The target was YabP, a sporulation protein from Clostridiaceae. Its binding site consisted mainly of β-strands and adjoining loops, where hydrophobic side chains lay among polar and often acidic ones.

Target sequence: MEGEKNINRFDKHSIKLDARKKLELTGVVEVISFSEESVTLETCMGGLLIKGSNMKVSVLNVENGDMCIDGFINSLAYVSKDKTKKESILKKMFK

The binder was an antibody Fv. Its residues are marked HC (heavy chain) or LC (light chain) and numbered sequentially along each chain, rather than by an antibody scheme.

Starting design: VH: QVQLVQSGAEVKKPGSSVKVSCKASGYTFKKYNMHWVRQAPGQGLEWMGIITPKNGATYYNQRFKGRVTITADESTSTAYMELSSLRSEDTAVYYCARQDNDTLSLDYWGQGTLVTVSS VL: DIVMTQTPLSLSVTPGQPASISCRSSQSLVFFRGDQVLHWYLQKPGQSPQLLIYKASNRASGVPDRFSGSGSGTDFTLKISRVEAEDVGVYYCMQGLYMPFTFGQGTKLEIK

Predicted complex (target, then binder):
């Protein structure tokens, strides 16, 4: 699998949360679901569930994985890359 | 040479639906987001929604309250916008527009499709 | 929703004279790495909108250098150094940072 010579932007996941209001993310692979109260993402470091209120979401830049969320952030929870553990955590959060 | 070619003008009755197509050429369709924007006669531009053709993910302007559905067909490089429960105030020119990944702007626009809703 | 407010809404300009259009957003449009996701479009009579300026200050391909954009955060300006007859149309600013994306009301430029 030779291919990507550039810096793999998807293995550089970071977050910056300013004042619990503006959340900047890199390394986002896919937006799974989104609402004013919940955002579920796939990142290069695993699934990420963000809970809050009045959240607005930027367009995911499909070339570099950059994304912003603006709102009131209550929690951020990473889900294990292990499929079995990821499924268990998600089920717990949805109950 | 990027081109977005939309389907022709339509005349519709209130309560019906319309589906506008936007055929893309000159670029790799699934690599770019597609937006829909409308413009009522004599008025400004109103953003309707976006599709990410790679995975079909969509986001809609809540002003349309579930009346808008945006889809894409990768095999034909065509995006679609369907607006249901039409009202006279939905009379507008409907545009598709491609979003560029570097500039984040709507850099190419279709020619527009006039949809007229009248009794 | 982010409200975009343009001033003036109408502008009548003698050819060769400068023109300036203001756009304000209800919240900051700053994105990663200092990008300001504010774009300017021109819609000439009978045509689709066309991109003029992206990310506040960058001219799109093929746009004459008499067009320039400036501003930061919430306050943005489009300037035309010497208006020509072909510049007639409606100018829109757009924020492309947070969904739903929103446009200003438009500024109609006419030649007098």
């Amino acid at each position: 699998m030779e291919g990507e010579k550039n810096i793999n932007r998807f293995d550089k996941h970071s977050i910056k949360l300013d004042a619990r209001k503006k959340l900047e993310l890199t390394g986002v692979v896919e937006v799974i679901s989104f609402s004013e109260e919940s955002v579920t993402l796939e990142t290069c470091m695993g699934g990420l569930l963000i809970k809050g209120s009045n959240m607005k979401v930027s367009v995911l830049n499909v070339e570099n994985g950059d994304m912003c969320i603006d709102g009131f952030i209550n929690s951020l929870a990473y889900v294990s890359k292990d499929k079995t553990k990821k499924e268990s955590i998600l089920k717990k959060m949805f109950k | 040479q990027v081109q977005l070619v939309q389907s022709g003008a339509e005349v519709k009755k209130p309560g019906s639906s319309v589906k506008v197509s936007c055929k893309a050429s000159g670029y790799t369709f699934k690599k770019y987001n597609m937006h829909w924007v409308r413009q009522a006669p004599g008025q400004g531009l109103e953003w309707m929604g976006i599709i990410t053709p790679k995975n079909g993910a969509t986001y809609y302007n809540q002003r349309f309250k579930g009346r808008v559905t945006i889809t894409a067909d990768e095999s034909t490089s065509t995006a679609y916008m369907e607006l249901s429960s039409l009202r006279s105030e939905d009379t507008a020119v409907y545009y598709c527009a491609r979003q560029d990944n570097d500039t984040l702007s709507l850099d190419y626009w279709g020619q527009g499709t006039l949809v007229t809703v009248s009794s | 929703d982010i409200v975009m407010t343009q001033t003036p809404l109408s502008l009548s300009v003698t050819p060769g004279q400068p023109a300036s259009i203001s756009c304000r957003s209800s919240q900051s449009l700053v994105f990663f790495r200092g990008d300001q996701v504010l774009h300017w479009y021109l819609q000439k009579p009978g045509q689709s909108p066309q991109l003029l300026i992206y990310k506040a200050s960058n001219r799109a391909s093929g746009v004459p250098d008499r067009f320039s954009g400036s501003g930061s955060g919430t306050d943005f300006t489009l300037k035309i150094s010497r208006v020509e007859a072909e510049d007639v149309g409606v100018y829109y600013c757009m924020q492309g940072l947070y969904m739903p994306f929103t446009f200003g009301q438009g500024t109609k430029l006419e030649i007098k």

All structures and changes in binding described here were computed, and none was checked by experiment. Each variant was made from, and compared with, the best design so far, called the template.

## Variant 1: HC Y59T

HC Y59T was predicted to diminish binding sharply. In the template, this CDR-H2 tyrosine rested against target Phe34, whereas with threonine the antibody could not be placed reliably. A short, branched side chain probably could not cover the surface that the ring had reached. The template kept its tyrosine.

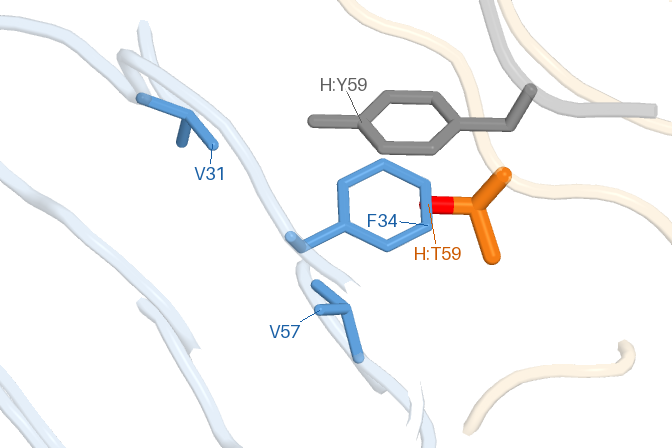
HC Y59T, with the old side chain in gray, the new one in orange, and target Val31, Phe34 and Val57 in blue. Only one of the repeated predictions is pictured each time, with dashes for its possible hydrogen bonds; the text counts only contacts that most of the models share.

## Variant 2: HC N101H and LC R33G

Together, HC N101H and LC R33G left the ranking about the same. In CDR-H3, HC His101 preserved the asparagine's contact with target Glu63 and added a backbone hydrogen bond to target Asn61. In CDR-L1, glycine gave up the salt bridge from LC Arg33 to target Asp66. Gain and loss may have cancelled, or both may have mattered little. Neither mutation was kept.

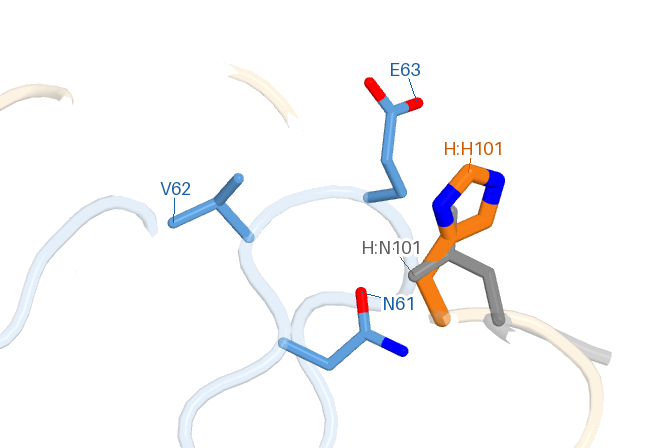
HC N101H beside target Asn61, Val62 and Glu63.

## Variant 3: LC R33I and LC Y98M

The variant carrying LC R33I and LC Y98M ranked far lower and was dropped. It lacked both the arginine that had paired with target Asp66 and the CDR-L3 ring that had lain across target Lys56, Ser58, Cys68 and Asp70, and its modeled placement was uncertain. Since variant 2 had tolerated losing the arginine, the tyrosine was a plausible source of the damage, but neither mutation was tested alone.

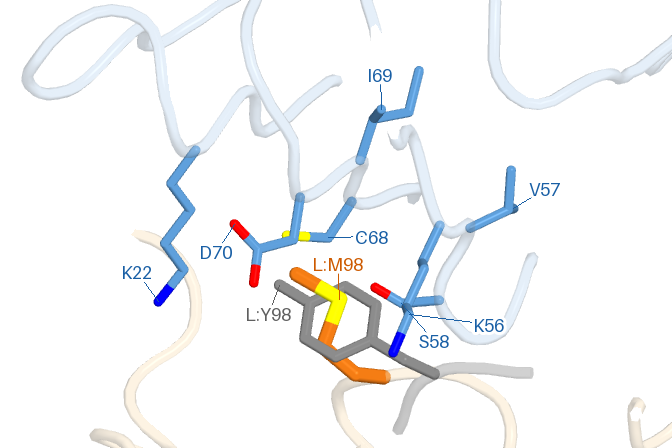
LC Y98M among target residues including Lys56, Ser58, Cys68 and Asp70.

## Variant 4: LC F32D

LC F32D ranked far below the template. The CDR-L1 phenylalanine had covered target Glu24, Leu25 and Thr26 along with Asp66, Met67 and Cys68. Aspartate yielded no dependable model of the complex and was discarded. It likely suffered both from removing nonpolar surface and from bringing a negative charge near the target's carboxylates.

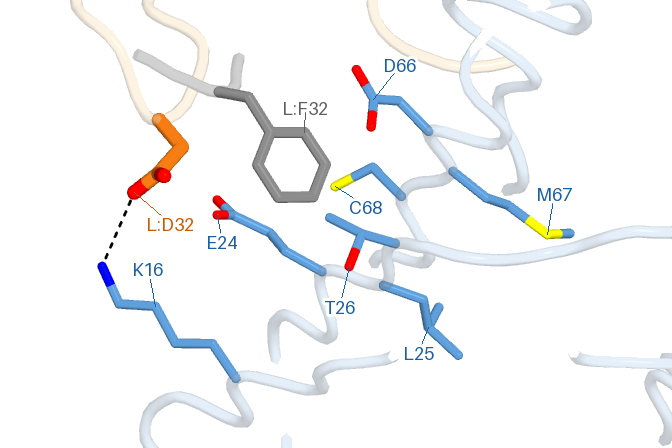
LC F32D with target residues including Glu24, Thr26, Asp66 and Cys68.

## Variant 5: LC F32R

The opposite charge, LC F32R, was also predicted to diminish binding greatly. Arginine might in principle have paired with target Glu24 or Asp66, but no convincing arrangement emerged to replace the phenylalanine's contacts. Despite its acidic residues, this patch seemed to prefer a nonpolar partner. The template stayed unchanged.

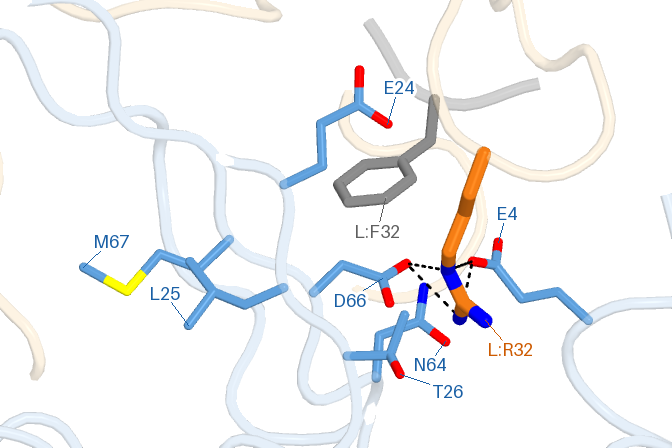
LC F32R with target residues including Glu24, Leu25, Asp66 and Met67.

## Variant 6: LC F101A

LC F101A ranked about level with the template. Shortening this CDR-L3 side chain removed its contact with target Val59. Elsewhere, HC Asn33 gained a hydrogen bond to the backbone of target Leu60, LC Leu97 met target Ser58, and HC Asp102 came close to the like-charged target Glu63. The ring appeared dispensable, perhaps because the interface adjusted around the gap. Alanine was not carried forward.

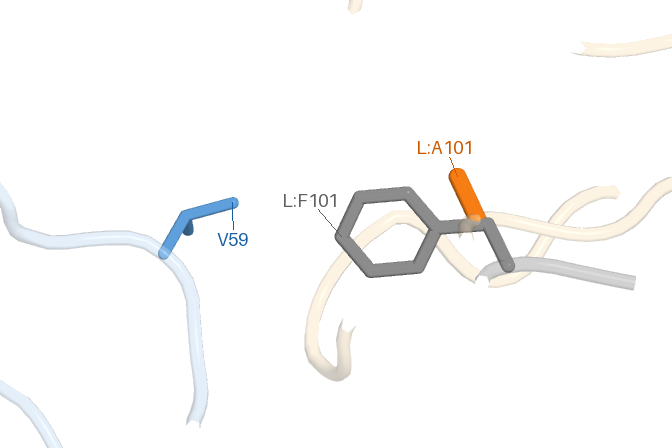
LC F101A next to target Val59.

## Variant 7: HC Y59R

With HC Y59R, the design ranked far lower and was set aside. The ring that had met target Phe34 was gone, and the complex was too uncertain to assign new contacts. Arginine has ample reach, but its flexible, charged side chain was probably a poor match for an aromatic neighbor.

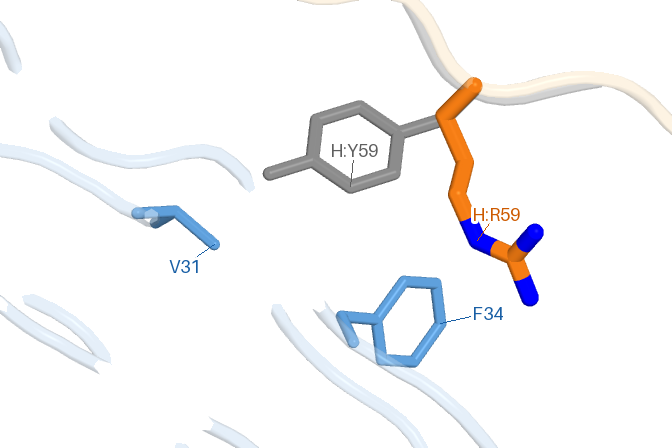
HC Y59R, laid onto the template's pose, near target Val31 and Phe34.

## Variant 8: HC Y59F

HC Y59F was predicted to diminish binding severely, so tyrosine stayed. Phenylalanine retained a ring that could have met target Phe34, yet the antibody found no well-defined position. This suggested that the tyrosine hydroxyl mattered, although the template's contacts showed no hydrogen bond to explain why.

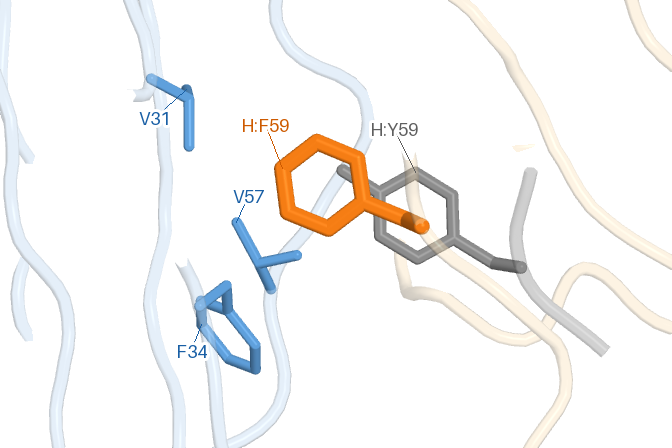
HC Y59F beside target Val31, Phe34 and Val57.

## Variant 9: LC F32M

LC F32M was predicted to boost binding greatly, and this variant became the template. Methionine kept the contacts with target Glu24, Leu25, Asp66, Met67 and Cys68, losing the one with Thr26. The heavy chain also gained contacts: HC Tyr59 with target Ser35, HC Gln99 with target Val59, and HC Asn101 with target Val62. Unlike aspartate and arginine, methionine preserved the position's nonpolar character, and its flexibility may have let the whole Fv settle more closely than a rigid ring allowed.

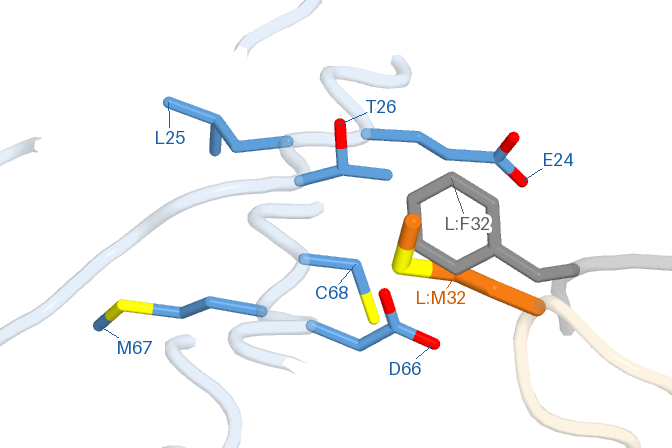
LC F32M against target Glu24, Leu25, Thr26, Asp66, Met67 and Cys68.

## Variant 10: HC D102K

HC D102K ranked higher and joined LC F32M in the template. The CDR-H3 aspartate had only grazed target Glu63, whereas lysine lay against it. Replacing a negative charge with a longer, positive side chain plausibly suited this acidic loop, although no salt bridge was seen. The gain came despite the loss of a hydrogen bond between LC Gln27 and target Lys56.

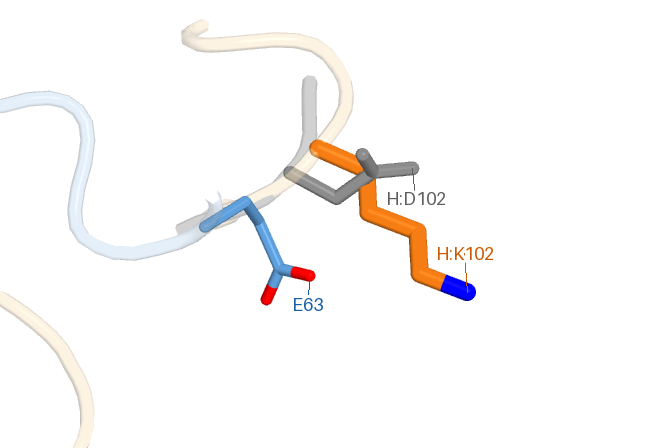
HC D102K next to target Glu63.

## Variant 11: LC F31T and LC L97I

Combining LC F31T with LC L97I left predicted binding essentially unchanged. In CDR-L1, threonine lost the phenylalanine's contacts with target Asp66, Met67 and Cys68. In CDR-L3, leucine had brushed target Val57, Ser58 and Val59, while isoleucine brushed only Ser58. LC Met32 also lost touch with target Leu25, Met67 and Cys68, and LC Gln27 gained a hydrogen bond to target Asp70. The contacts did not readily explain why so much lost packing cost so little. The pair was not adopted.

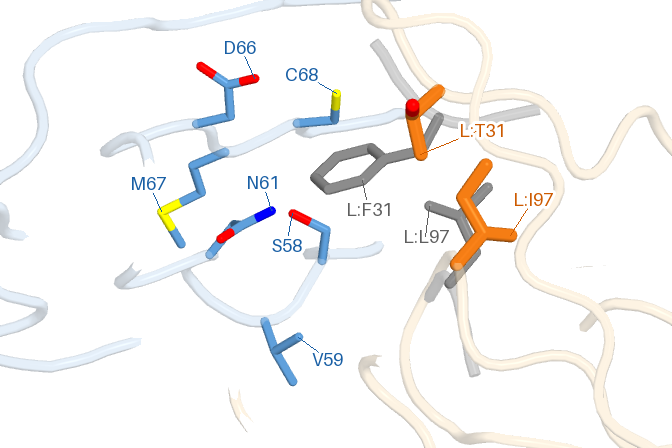
LC F31T and LC L97I with target Ser58, Val59, Asn61, Asp66, Met67 and Cys68.

## Variant 12: HC Y59K

HC Y59K ranked far lower, leaving the template as it was. Tyrosine had been touching target Phe34 and Ser35, and lysine gave no trustworthy bound arrangement. Taken with threonine, arginine and phenylalanine, this suggested that the position needed the ring and its hydroxyl together.

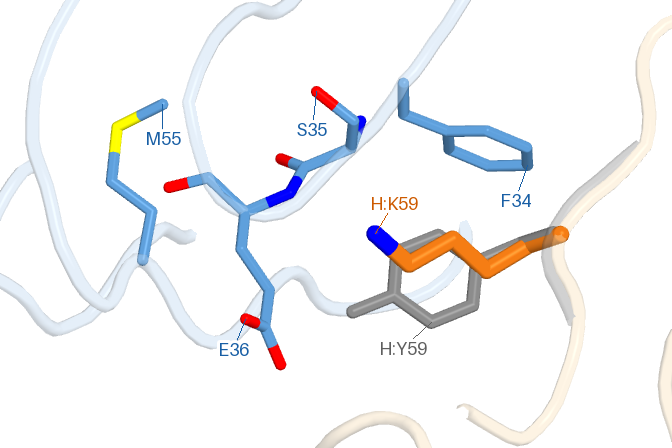
HC Y59K, laid onto the template's pose, near target Phe34, Ser35, Glu36 and Met55.

## Variant 13: HC N55T

The ranking held roughly steady with HC N55T. The CDR-H2 asparagine had formed hydrogen bonds to target Glu30 and the backbone of target Val31. Threonine kept the backbone bond and exchanged the other for packing against target Glu30 and Ile32. With both a hydroxyl and a methyl group, it apparently made an even trade. The template retained asparagine.

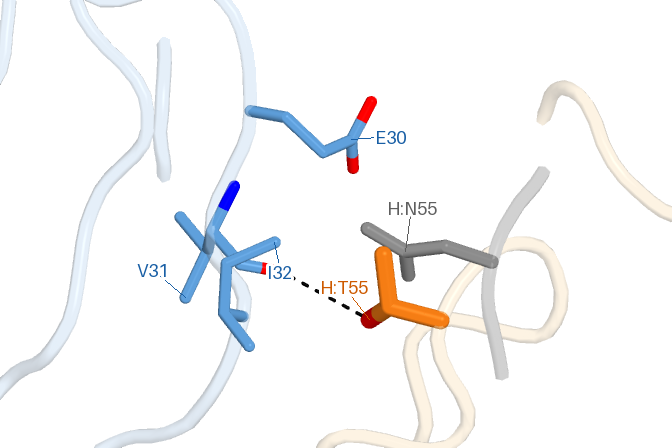
HC N55T alongside target Glu30, Val31 and Ile32.

## Variant 14: HC N33Y and LC V37L

HC N33Y and LC V37L together were predicted to boost binding, and both entered the template. Neither original residue, in CDR-H1 and CDR-L1 respectively, had touched the target consistently. HC Tyr33 now made light contact with target Val31 and Leu60, and LC Leu37 just reached target Val59. The larger side chains may have filled space beside these hydrophobic residues, but such faint contacts were a thin explanation, and neither mutation could be credited alone.

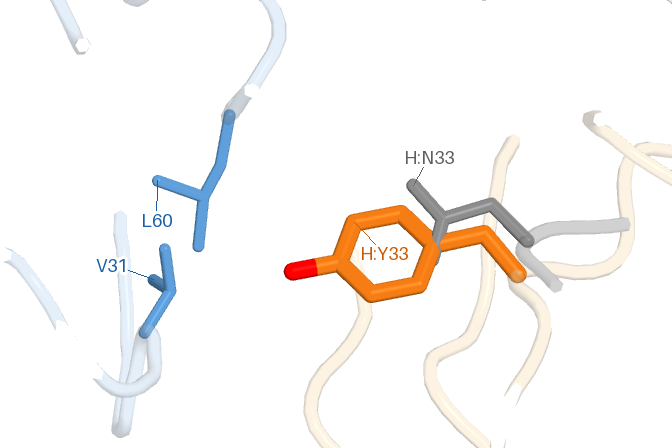
HC N33Y near target Val31 and Leu60.

## Variant 15: HC Y33M

HC Y33M ranked on a par with the template and was not kept. Methionine sat more firmly against target Leu60 but gave up the tyrosine's glancing contact with target Val31. An aromatic ring therefore seemed unnecessary here.

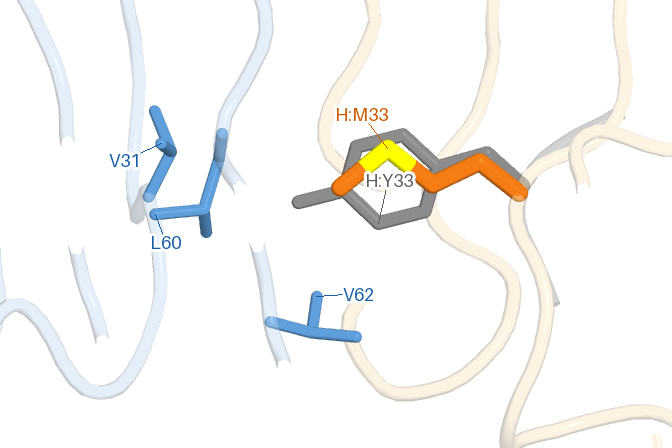
HC Y33M near target Val31, Leu60 and Val62.

## The resulting design

The best design overall was variant 14, which carried LC F32M, LC V37L, HC N33Y and HC D102K. It ranked far higher than the start, and its interface was predicted with confidence.

Final design: VH: QVQLVQSGAEVKKPGSSVKVSCKASGYTFKKYYMHWVRQAPGQGLEWMGIITPKNGATYYNQRFKGRVTITADESTSTAYMELSSLRSEDTAVYYCARQDNKTLSLDYWGQGTLVTVSS VL: DIVMTQTPLSLSVTPGQPASISCRSSQSLVFMRGDQLLHWYLQKPGQSPQLLIYKASNRASGVPDRFSGSGSGTDFTLKISRVEAEDVGVYYCMQGLYMPFTFGQGTKLEIK

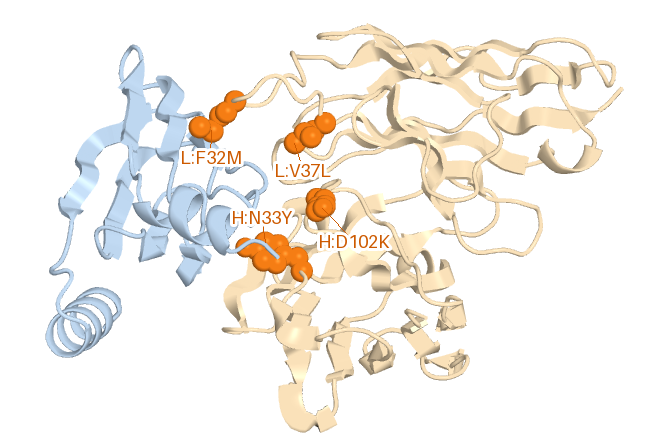
The whole final complex, with the target in pale blue, the binder in pale orange, and side chains that differ from the start as orange spheres.

The predictions most clearly favored tyrosine at HC 59, against target Phe34, and a flexible, nonpolar methionine at LC 32, over target Glu24 and Asp66 to Cys68. They also preferred lysine to aspartate at HC 102, beside target Glu63, and larger side chains at HC 33 and LC 37 as a pair, with tyrosine or methionine serving at HC 33.

In the final model, CDR-L3 held a target strand through backbone hydrogen bonds, from LC Leu97 to target Val59 and from LC Met99 to target Val57. LC Tyr98 spread across the same region and seemed worth preserving, though its role was never isolated. HC 55 tolerated threonine and LC 101 tolerated alanine, so a visible contact did not always mark an essential residue.

The changes to avoid, according to the predictions, were a charge of either sign at LC 32, the combination of LC R33I and LC Y98M, and replacement of HC Tyr59, even by phenylalanine.